# Designing a minibinder against CcmA

The target is CcmA, an integral membrane protein from Alphaproteobacteria.

Target sequence: MFKNSESNGADSVNVSVIDDQMRITGTVVSDGDVILAGQLDGQIICNKLTVEDGAILNGSIETGEVVISGTVTGDVVSINAQIEASGHFEGDLKCIGIEVEAGAHVVAKFKKAPAKILKAAAKLETEAD

Starting binder sequence: SRLRVRIRAEDGGFRLTLRWEEGEEELEVNSDYELVRHRARIRIRRLSEDEYEVEIIPLEASQ

In silico complex, binder last:
């Protein structure tokens, strides 16, 4: 019975994909993960954002985790941010931590994470106990 | 070898960790730094107690 709940195939992965032919202006809000392969001008709020190589985001990001392999200009608010070797970032990073792979271009102001990010990170550690 | 740079916010500053295949180096960042390692230039400029300007730029191999 529940062993076959995977008949809905896609529900085992709560991921939204903005493919490389899409251009969105506005705000994208998801309770799940988002893969951006196209272009977004505006804001994205989600659990985990992956900005793929070739993707472009201009504006703001609010997530638990972001992985940047494409080009991002603007503001990032997250618990953690990772900028991969193909990534380009310019703007503000308000994160608890960032990790940058050699090859990446980063020109940023690194600032203290806002209180809601600090609170969210602390909750994760307490509940994991 | 492949370099990864980690920056974490802490009370009174930032902690910079440089990791590569055979080593790790840890710095407490509370002033200006410039460092060239493993074909990357890392430049950190203190703007205030809790705000830093960070540049991490790849360098081409020299001839």

Every structure and binding outcome here is a computed prediction, not a measurement.

## 1. I7Y and E53P

Does the binder bind better with I7Y and E53P? No, predicted binding is about the same, so the starting design remains the current lead. In the binder's first strand, Ile7 makes a backbone hydrogen bond to target Ile98 and rests against Ile98 and Phe110. Tyr7 keeps only the Ile98 packing, while Pro53 stays peripheral. A new salt bridge from binder Glu51 to target Lys109 may help compensate.

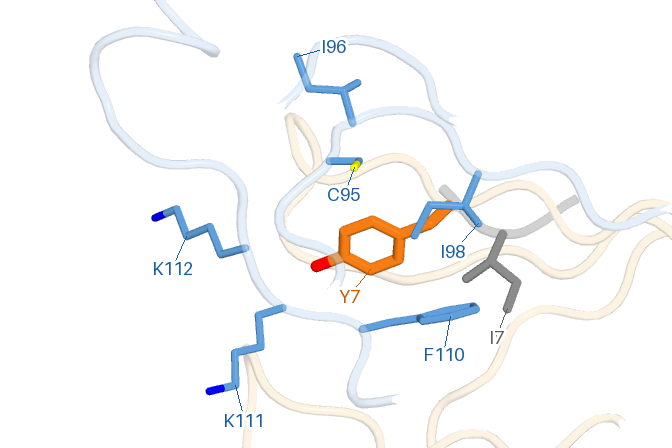
I7Y near target Ile98 and Phe110, with the old side chain gray, the new one orange and target residues blue. Throughout, dashed lines are the polar contacts of just the one model drawn; the text follows the consensus of the predictions, so the two can differ.

## 2. V5M and Y52E

Compared with the current lead, do V5M and Y52E improve binding? No, predicted binding declines, and both are dropped. Binder Val5 and Tyr52, in the first and sixth strands, form backbone hydrogen bonds with target Val100 and Phe110. The variant cannot be placed reliably on the target, so its contacts are unknown.

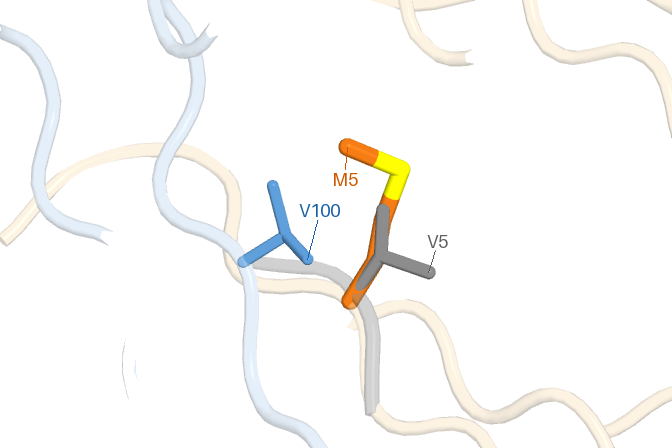
V5M beside target Val100.

## 3. R8E

Is R8E a gain or a loss for binding? A predicted gain, and it joins the current lead. Both residues only graze the target from the binder's first strand, but nearby Arg6 gains a hydrogen bond to target Asn80. Removing a neighbouring positive charge may help binder Arg6 settle there.

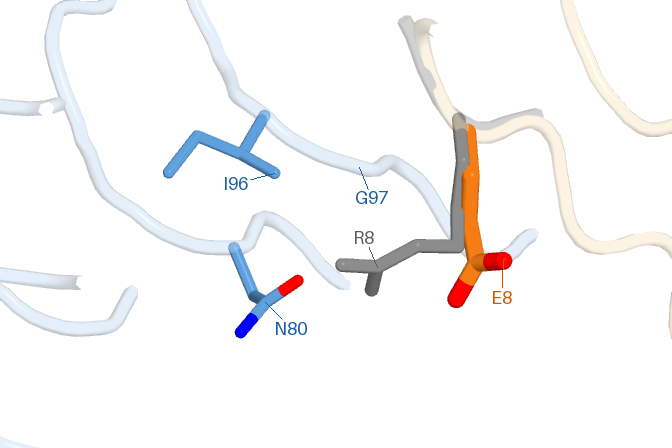
R8E near target Asn80, Ile96 and Gly97.

## 4. Y52W and V54I

Are Y52W and V54I deleterious to binding? No, they are predicted to be advantageous, and both are kept. These sixth-strand positions retain their backbone bonds to target Phe110 and Ala108. Binder Ile54 now also reaches Phe110, although Ile7 loses its packing against target Ile98. Fuller hydrophobic cover of Phe110 may explain the pair's benefit.

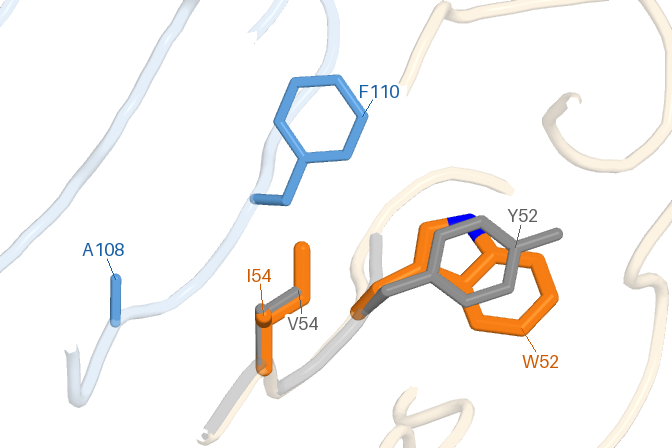
Y52W and V54I with target Ala108 and Phe110.

## 5. E24I and I57V

Do E24I and I57V improve, impair or maintain binding? They are expected to maintain it, and the current lead stands. Binder position 24, in the third strand, has no lasting target contact with either residue. Val57 lies against target His105 as Ile57 does.

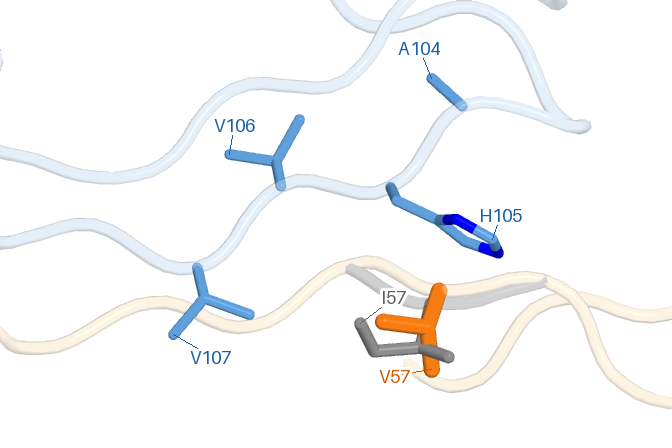
I57V near target His105 and Val107.

## 6. R4W and E51D

Does the binder bind better with R4W and E51D? No, predicted binding is far worse, and neither is kept. Binder Arg4, in the first strand, forms salt bridges with target Glu84, Glu99 and Glu101. Trp4 lies across this acidic patch without them, and its bulky ring may fit poorly. Asp51 still touches target Lys111, but could share the blame.

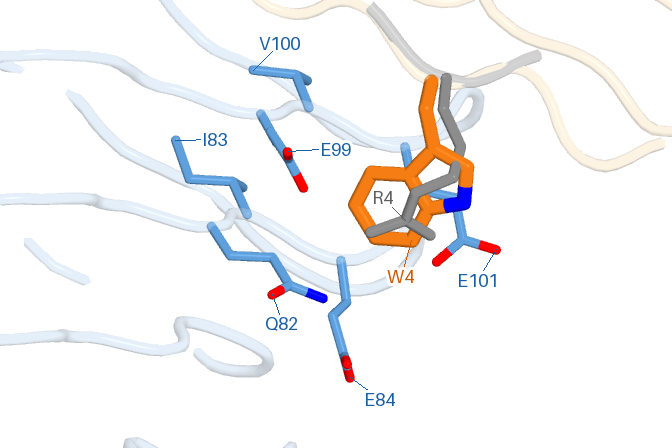
R4W among target Gln82, Glu84, Glu99 and Glu101.

## 7. S48A and E55V

Against the current lead, do S48A and E55V improve binding? No, modelled binding is on a par, so neither is adopted. Binder position 48, in the fifth strand, makes no stable target contact. Val55 packs against target Val107, which Glu55 only brushes, yet this hydrophobic pairing brings no evident benefit.

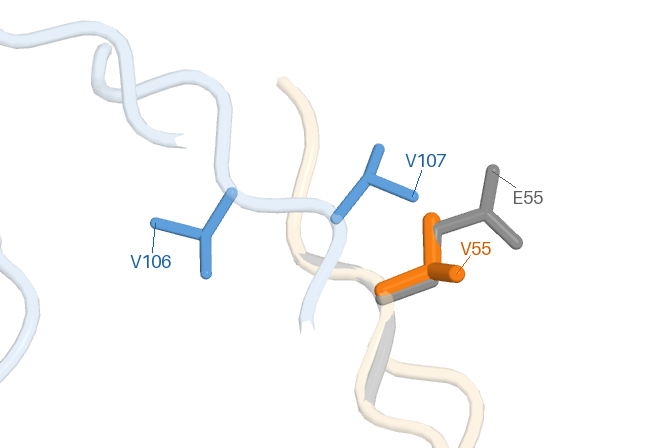
E55V beside target Val106 and Val107.

## 8. I57V

Is I57V alone a gain or a loss? Seemingly neither: the prediction is a wash, and Ile57 stays. Both side chains meet target His105 from the binder's sixth strand, suggesting that isoleucine's extra carbon adds little.

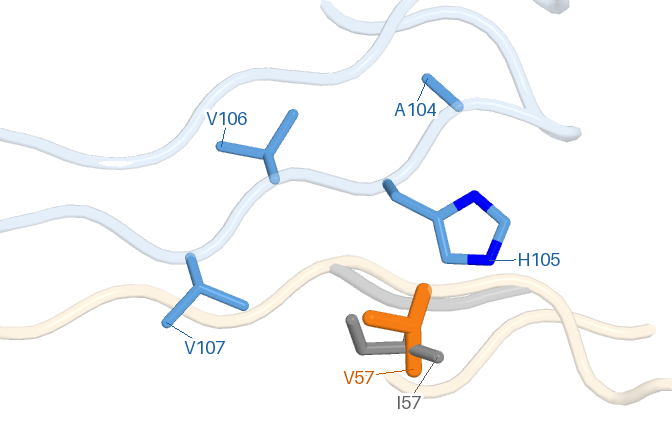
I57V with target Ala104, His105, Val106 and Val107.

## 9. L3M

Is L3M deleterious to binding? No, it is predicted to be neutral, and Leu3 remains. This binder loop residue bonds to target Ala102 through the backbone, which the similarly sized methionine also does.

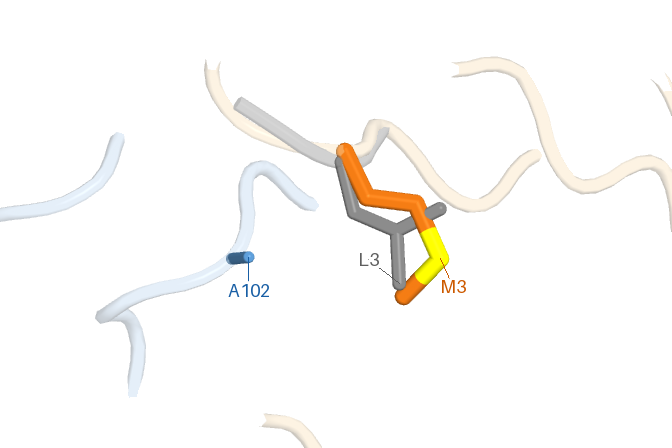
L3M beside target Ala102.

## 10. L3W

Does L3W improve, impair or maintain binding? It is expected to impair it, and is discarded. Trp3 keeps the backbone bond to target Ala102 and adds packing there, while binder Val5 and Ile7 gain packing against target Val100 and Ile98. These extra contacts do not explain the decline.

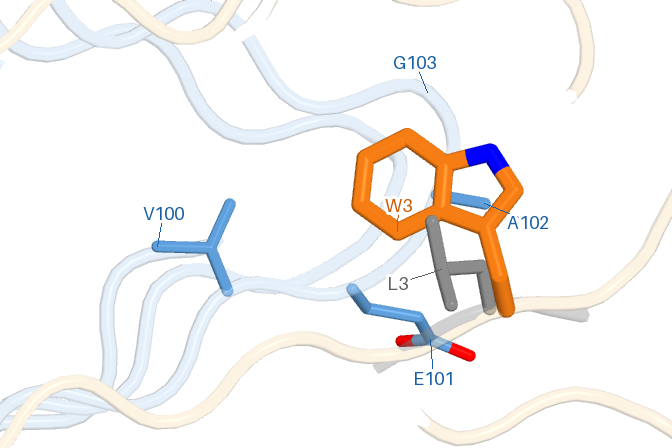
L3W near target Val100, Glu101 and Ala102.

## 11. F14V and E53A

Does the binder bind better with F14V and E53A? Yes, predicted binding is far better, and both enter the current lead. In the binder's second strand, Phe14 has no steady hold on the target, whereas Val14 meets target Phe110. Binder Trp52 also closes onto Phe110, and Ile7 regains its packing against target Ile98. Position 53 remains marginal. Smaller side chains may let this hydrophobic cluster settle, though neither swap is tested alone.

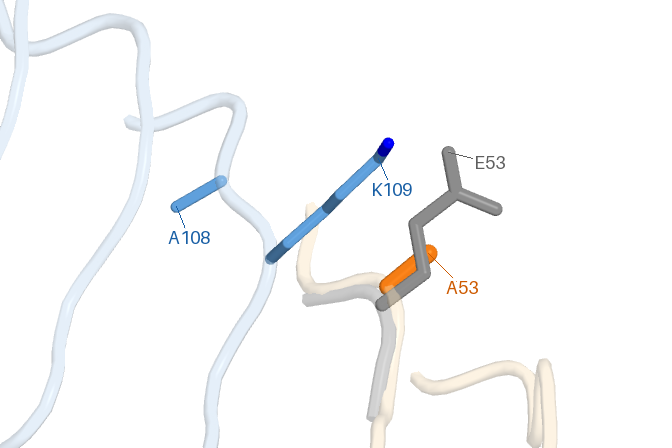
E53A near target Ala108 and Lys109.

## 12. V5N and W52M

Compared with the current lead, do V5N and W52M improve binding? No, computed binding declines sharply, and both are rejected. The backbone bonds to target Val100 and Phe110 survive, but Met52 lacks tryptophan's packing against Phe110. That loss may matter, as may placing polar asparagine, a poorer strand former than valine, opposite Val100.

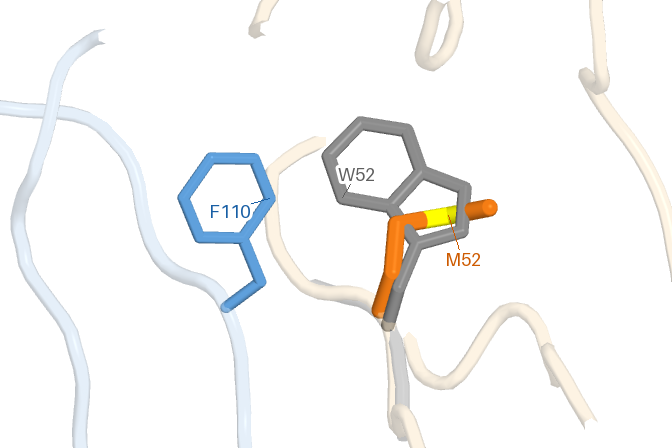
W52M beside target Phe110.

## 13. I57V

Is I57V a gain or a loss on the current lead? The prediction shows neither, so Ile57 is retained. Here Val57 gives up target His105 and only skims Ala104, while binder Arg4 adds packing against target Glu99. This contact with His105 appears dispensable.

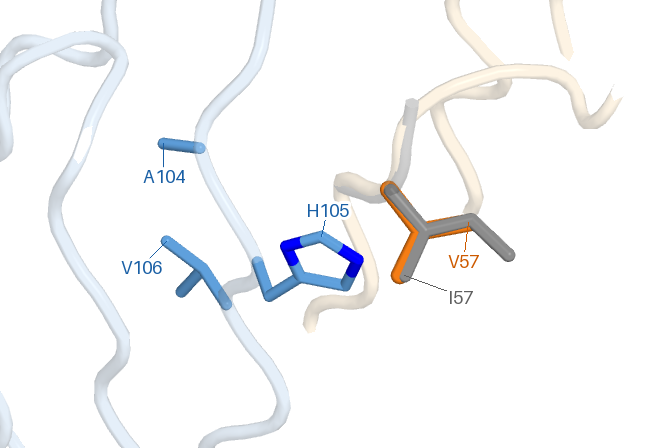
I57V near target Ala104 and His105.

## 14. E8Y and H38V

Are E8Y and H38V deleterious to binding? Yes, severely so in the prediction, and neither is carried forward. Binder position 8 and loop position 38 hardly reach the target before or after. However, Arg6 loses its bond to target Asn80, and binder Ile7 and Trp52 lose their packing against target Ile98 and Phe110. The damage therefore seems indirect, and could come from either swap.

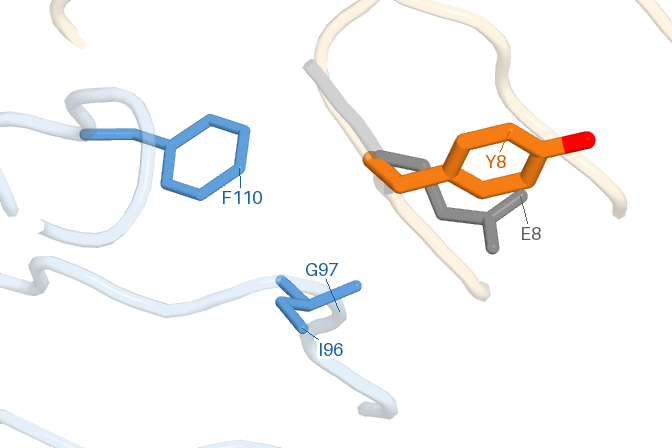
E8Y near target Ile96, Gly97 and Phe110.

## 15. D50Q and P58M

Do D50Q and P58M improve, impair or maintain binding? They are expected to impair it greatly, and are dropped. In the binder's sixth strand, Pro58 nestles against target Gly103, Ala104 and His105, whereas Met58 shifts to Ala102 and Gly103. Binder Ile7 also loses its packing against target Ile98. Compact proline may suit this target turn better, though the swap at peripheral loop position 50 could contribute.

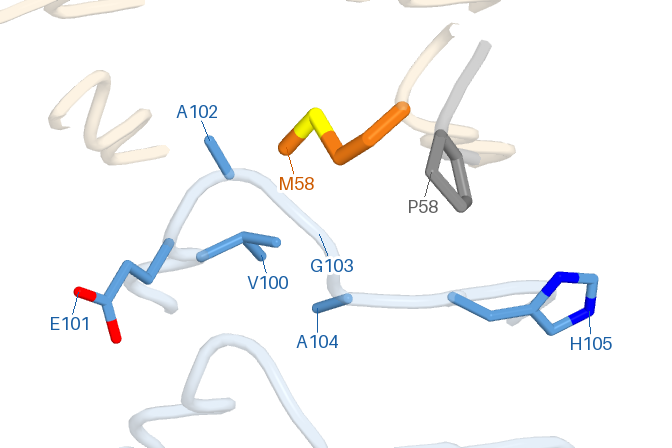
P58M beside target Ala102, Gly103, Ala104 and His105.

## 16. R6P and I56M

Does the binder bind better with R6P and I56M? No, predicted binding is far worse, and the current lead holds. Binder Arg6 normally bonds to target Asn80 and Glu99, while Ile56 touches target Val100 and pairs with the Val106 backbone. The variant yields no trustworthy bound arrangement. Proline lacks a backbone amide hydrogen and may disrupt the first strand, but Met56 cannot be cleared.

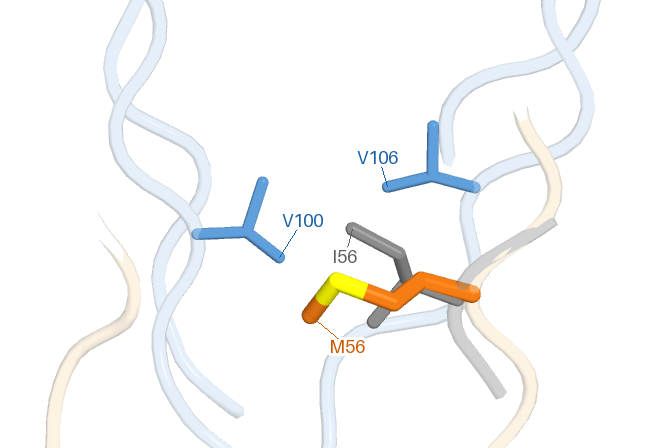
I56M with target Val100 and Val106.

## 17. R2F and R4I

Relative to the current lead, do R2F and R4I improve binding? No, predicted binding is on a par, and the arginines stay. Binder Arg2, in a loop, forms a salt bridge with target Glu101, and Arg4 with target Glu84, Glu99 and Glu101. Phe2 makes no lasting contact, and Ile4 merely leans on Glu99. These bridges thus seem optional, and their loss alone is unlikely to explain variant 6.

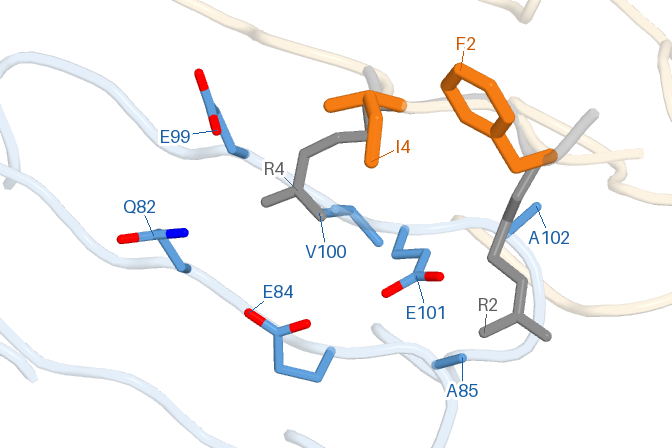
R2F and R4I near target Glu84, Glu99 and Glu101.

## 18. I54V

Is I54V a gain or a loss? It is a predicted wash, so Ile54 remains. Valine keeps the backbone bond to target Ala108, but binder positions 52 and 54 both lose their packing against target Phe110. This hints that Y52W matters more in variant 4, although the surrounding binder has since changed.

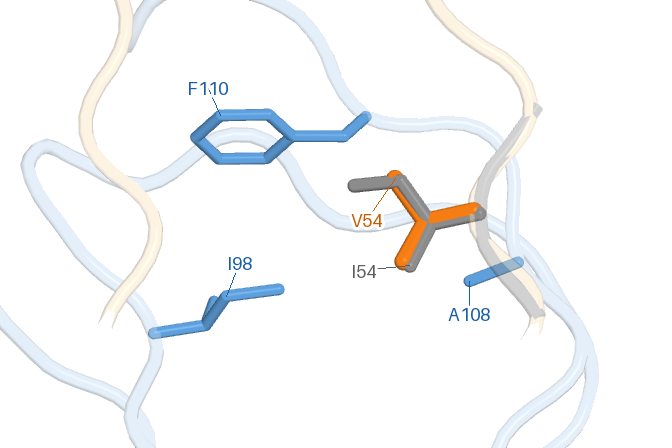
I54V with target Ile98, Ala108 and Phe110.

## 19. R37F

Is R37F deleterious to binding? No, it is predicted to be advantageous, and is kept. In the binder's fourth strand, neither residue makes sustained target contact. Binder Arg4 gains packing against target Glu99, but that also occurs in neutral variants, so the contacts leave this gain unexplained.

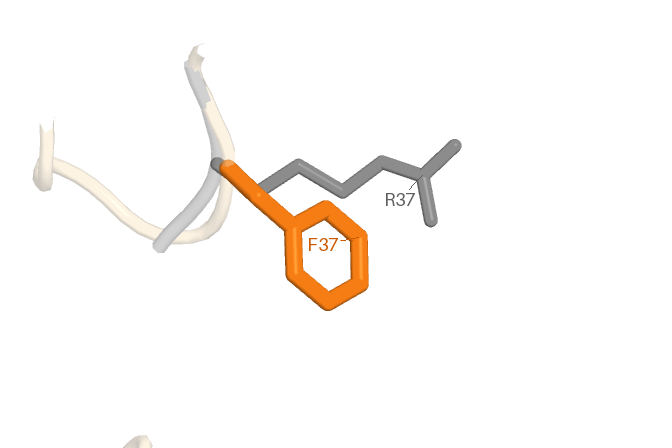
R37F, with no target residue close enough to be drawn.

## The final design and what CcmA favors

The best design carries R8E, F14V, R37F, Y52W, E53A and V54I. It is predicted to bind far better than the starting binder, with a confidently modelled interface.

Final binder sequence: SRLRVRIEAEDGGVRLTLRWEEGEEELEVNSDYELVFHRARIRIRRLSEDEWAIEIIPLEASQ

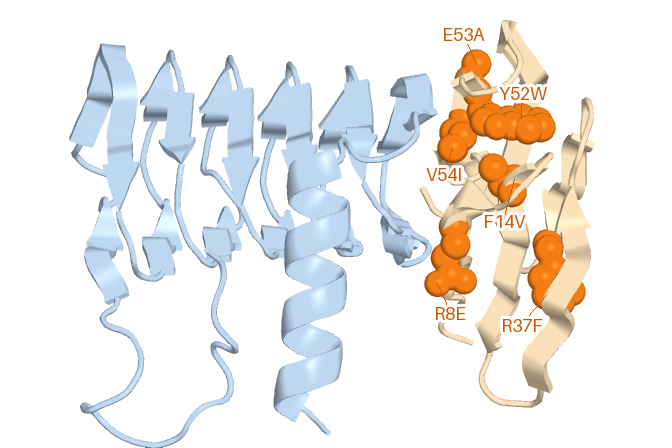
The final complex, with the target pale blue, the binder pale orange and side chains that differ from the start as orange spheres.

The predictions favor a binder that pairs backbone to backbone with two stretches of the target. Binder positions 3, 5, 7 and 9 bond to target Ala102, Val100, Ile98 and Ile96, while positions 52, 54 and 56 bond to target Phe110, Ala108 and Val106.

Around target Ile98 and Phe110, they favor hydrophobic binder side chains: Ile7, Ala9, a compact Val14, Trp52, and isoleucine or valine at 54. Binder Arg6 supplies polar links to target Asn80 and Glu99, apparently helped by Glu8. Val5, Ala53, Ile56 and Pro58 are worth retaining in the binder, as is Phe37 outside the interface. Position 57 accepts valine, and the salt bridges from positions 2 and 4 appear replaceable.

The clearest swap to avoid is L3W, which lowers predicted binding on its own. The predictions also disfavor variants with tryptophan at binder position 4, methionine or asparagine at 5, proline at 6, tyrosine at 8, glutamate or methionine at 52, or methionine at 56 or 58, though each is tested only alongside a second swap.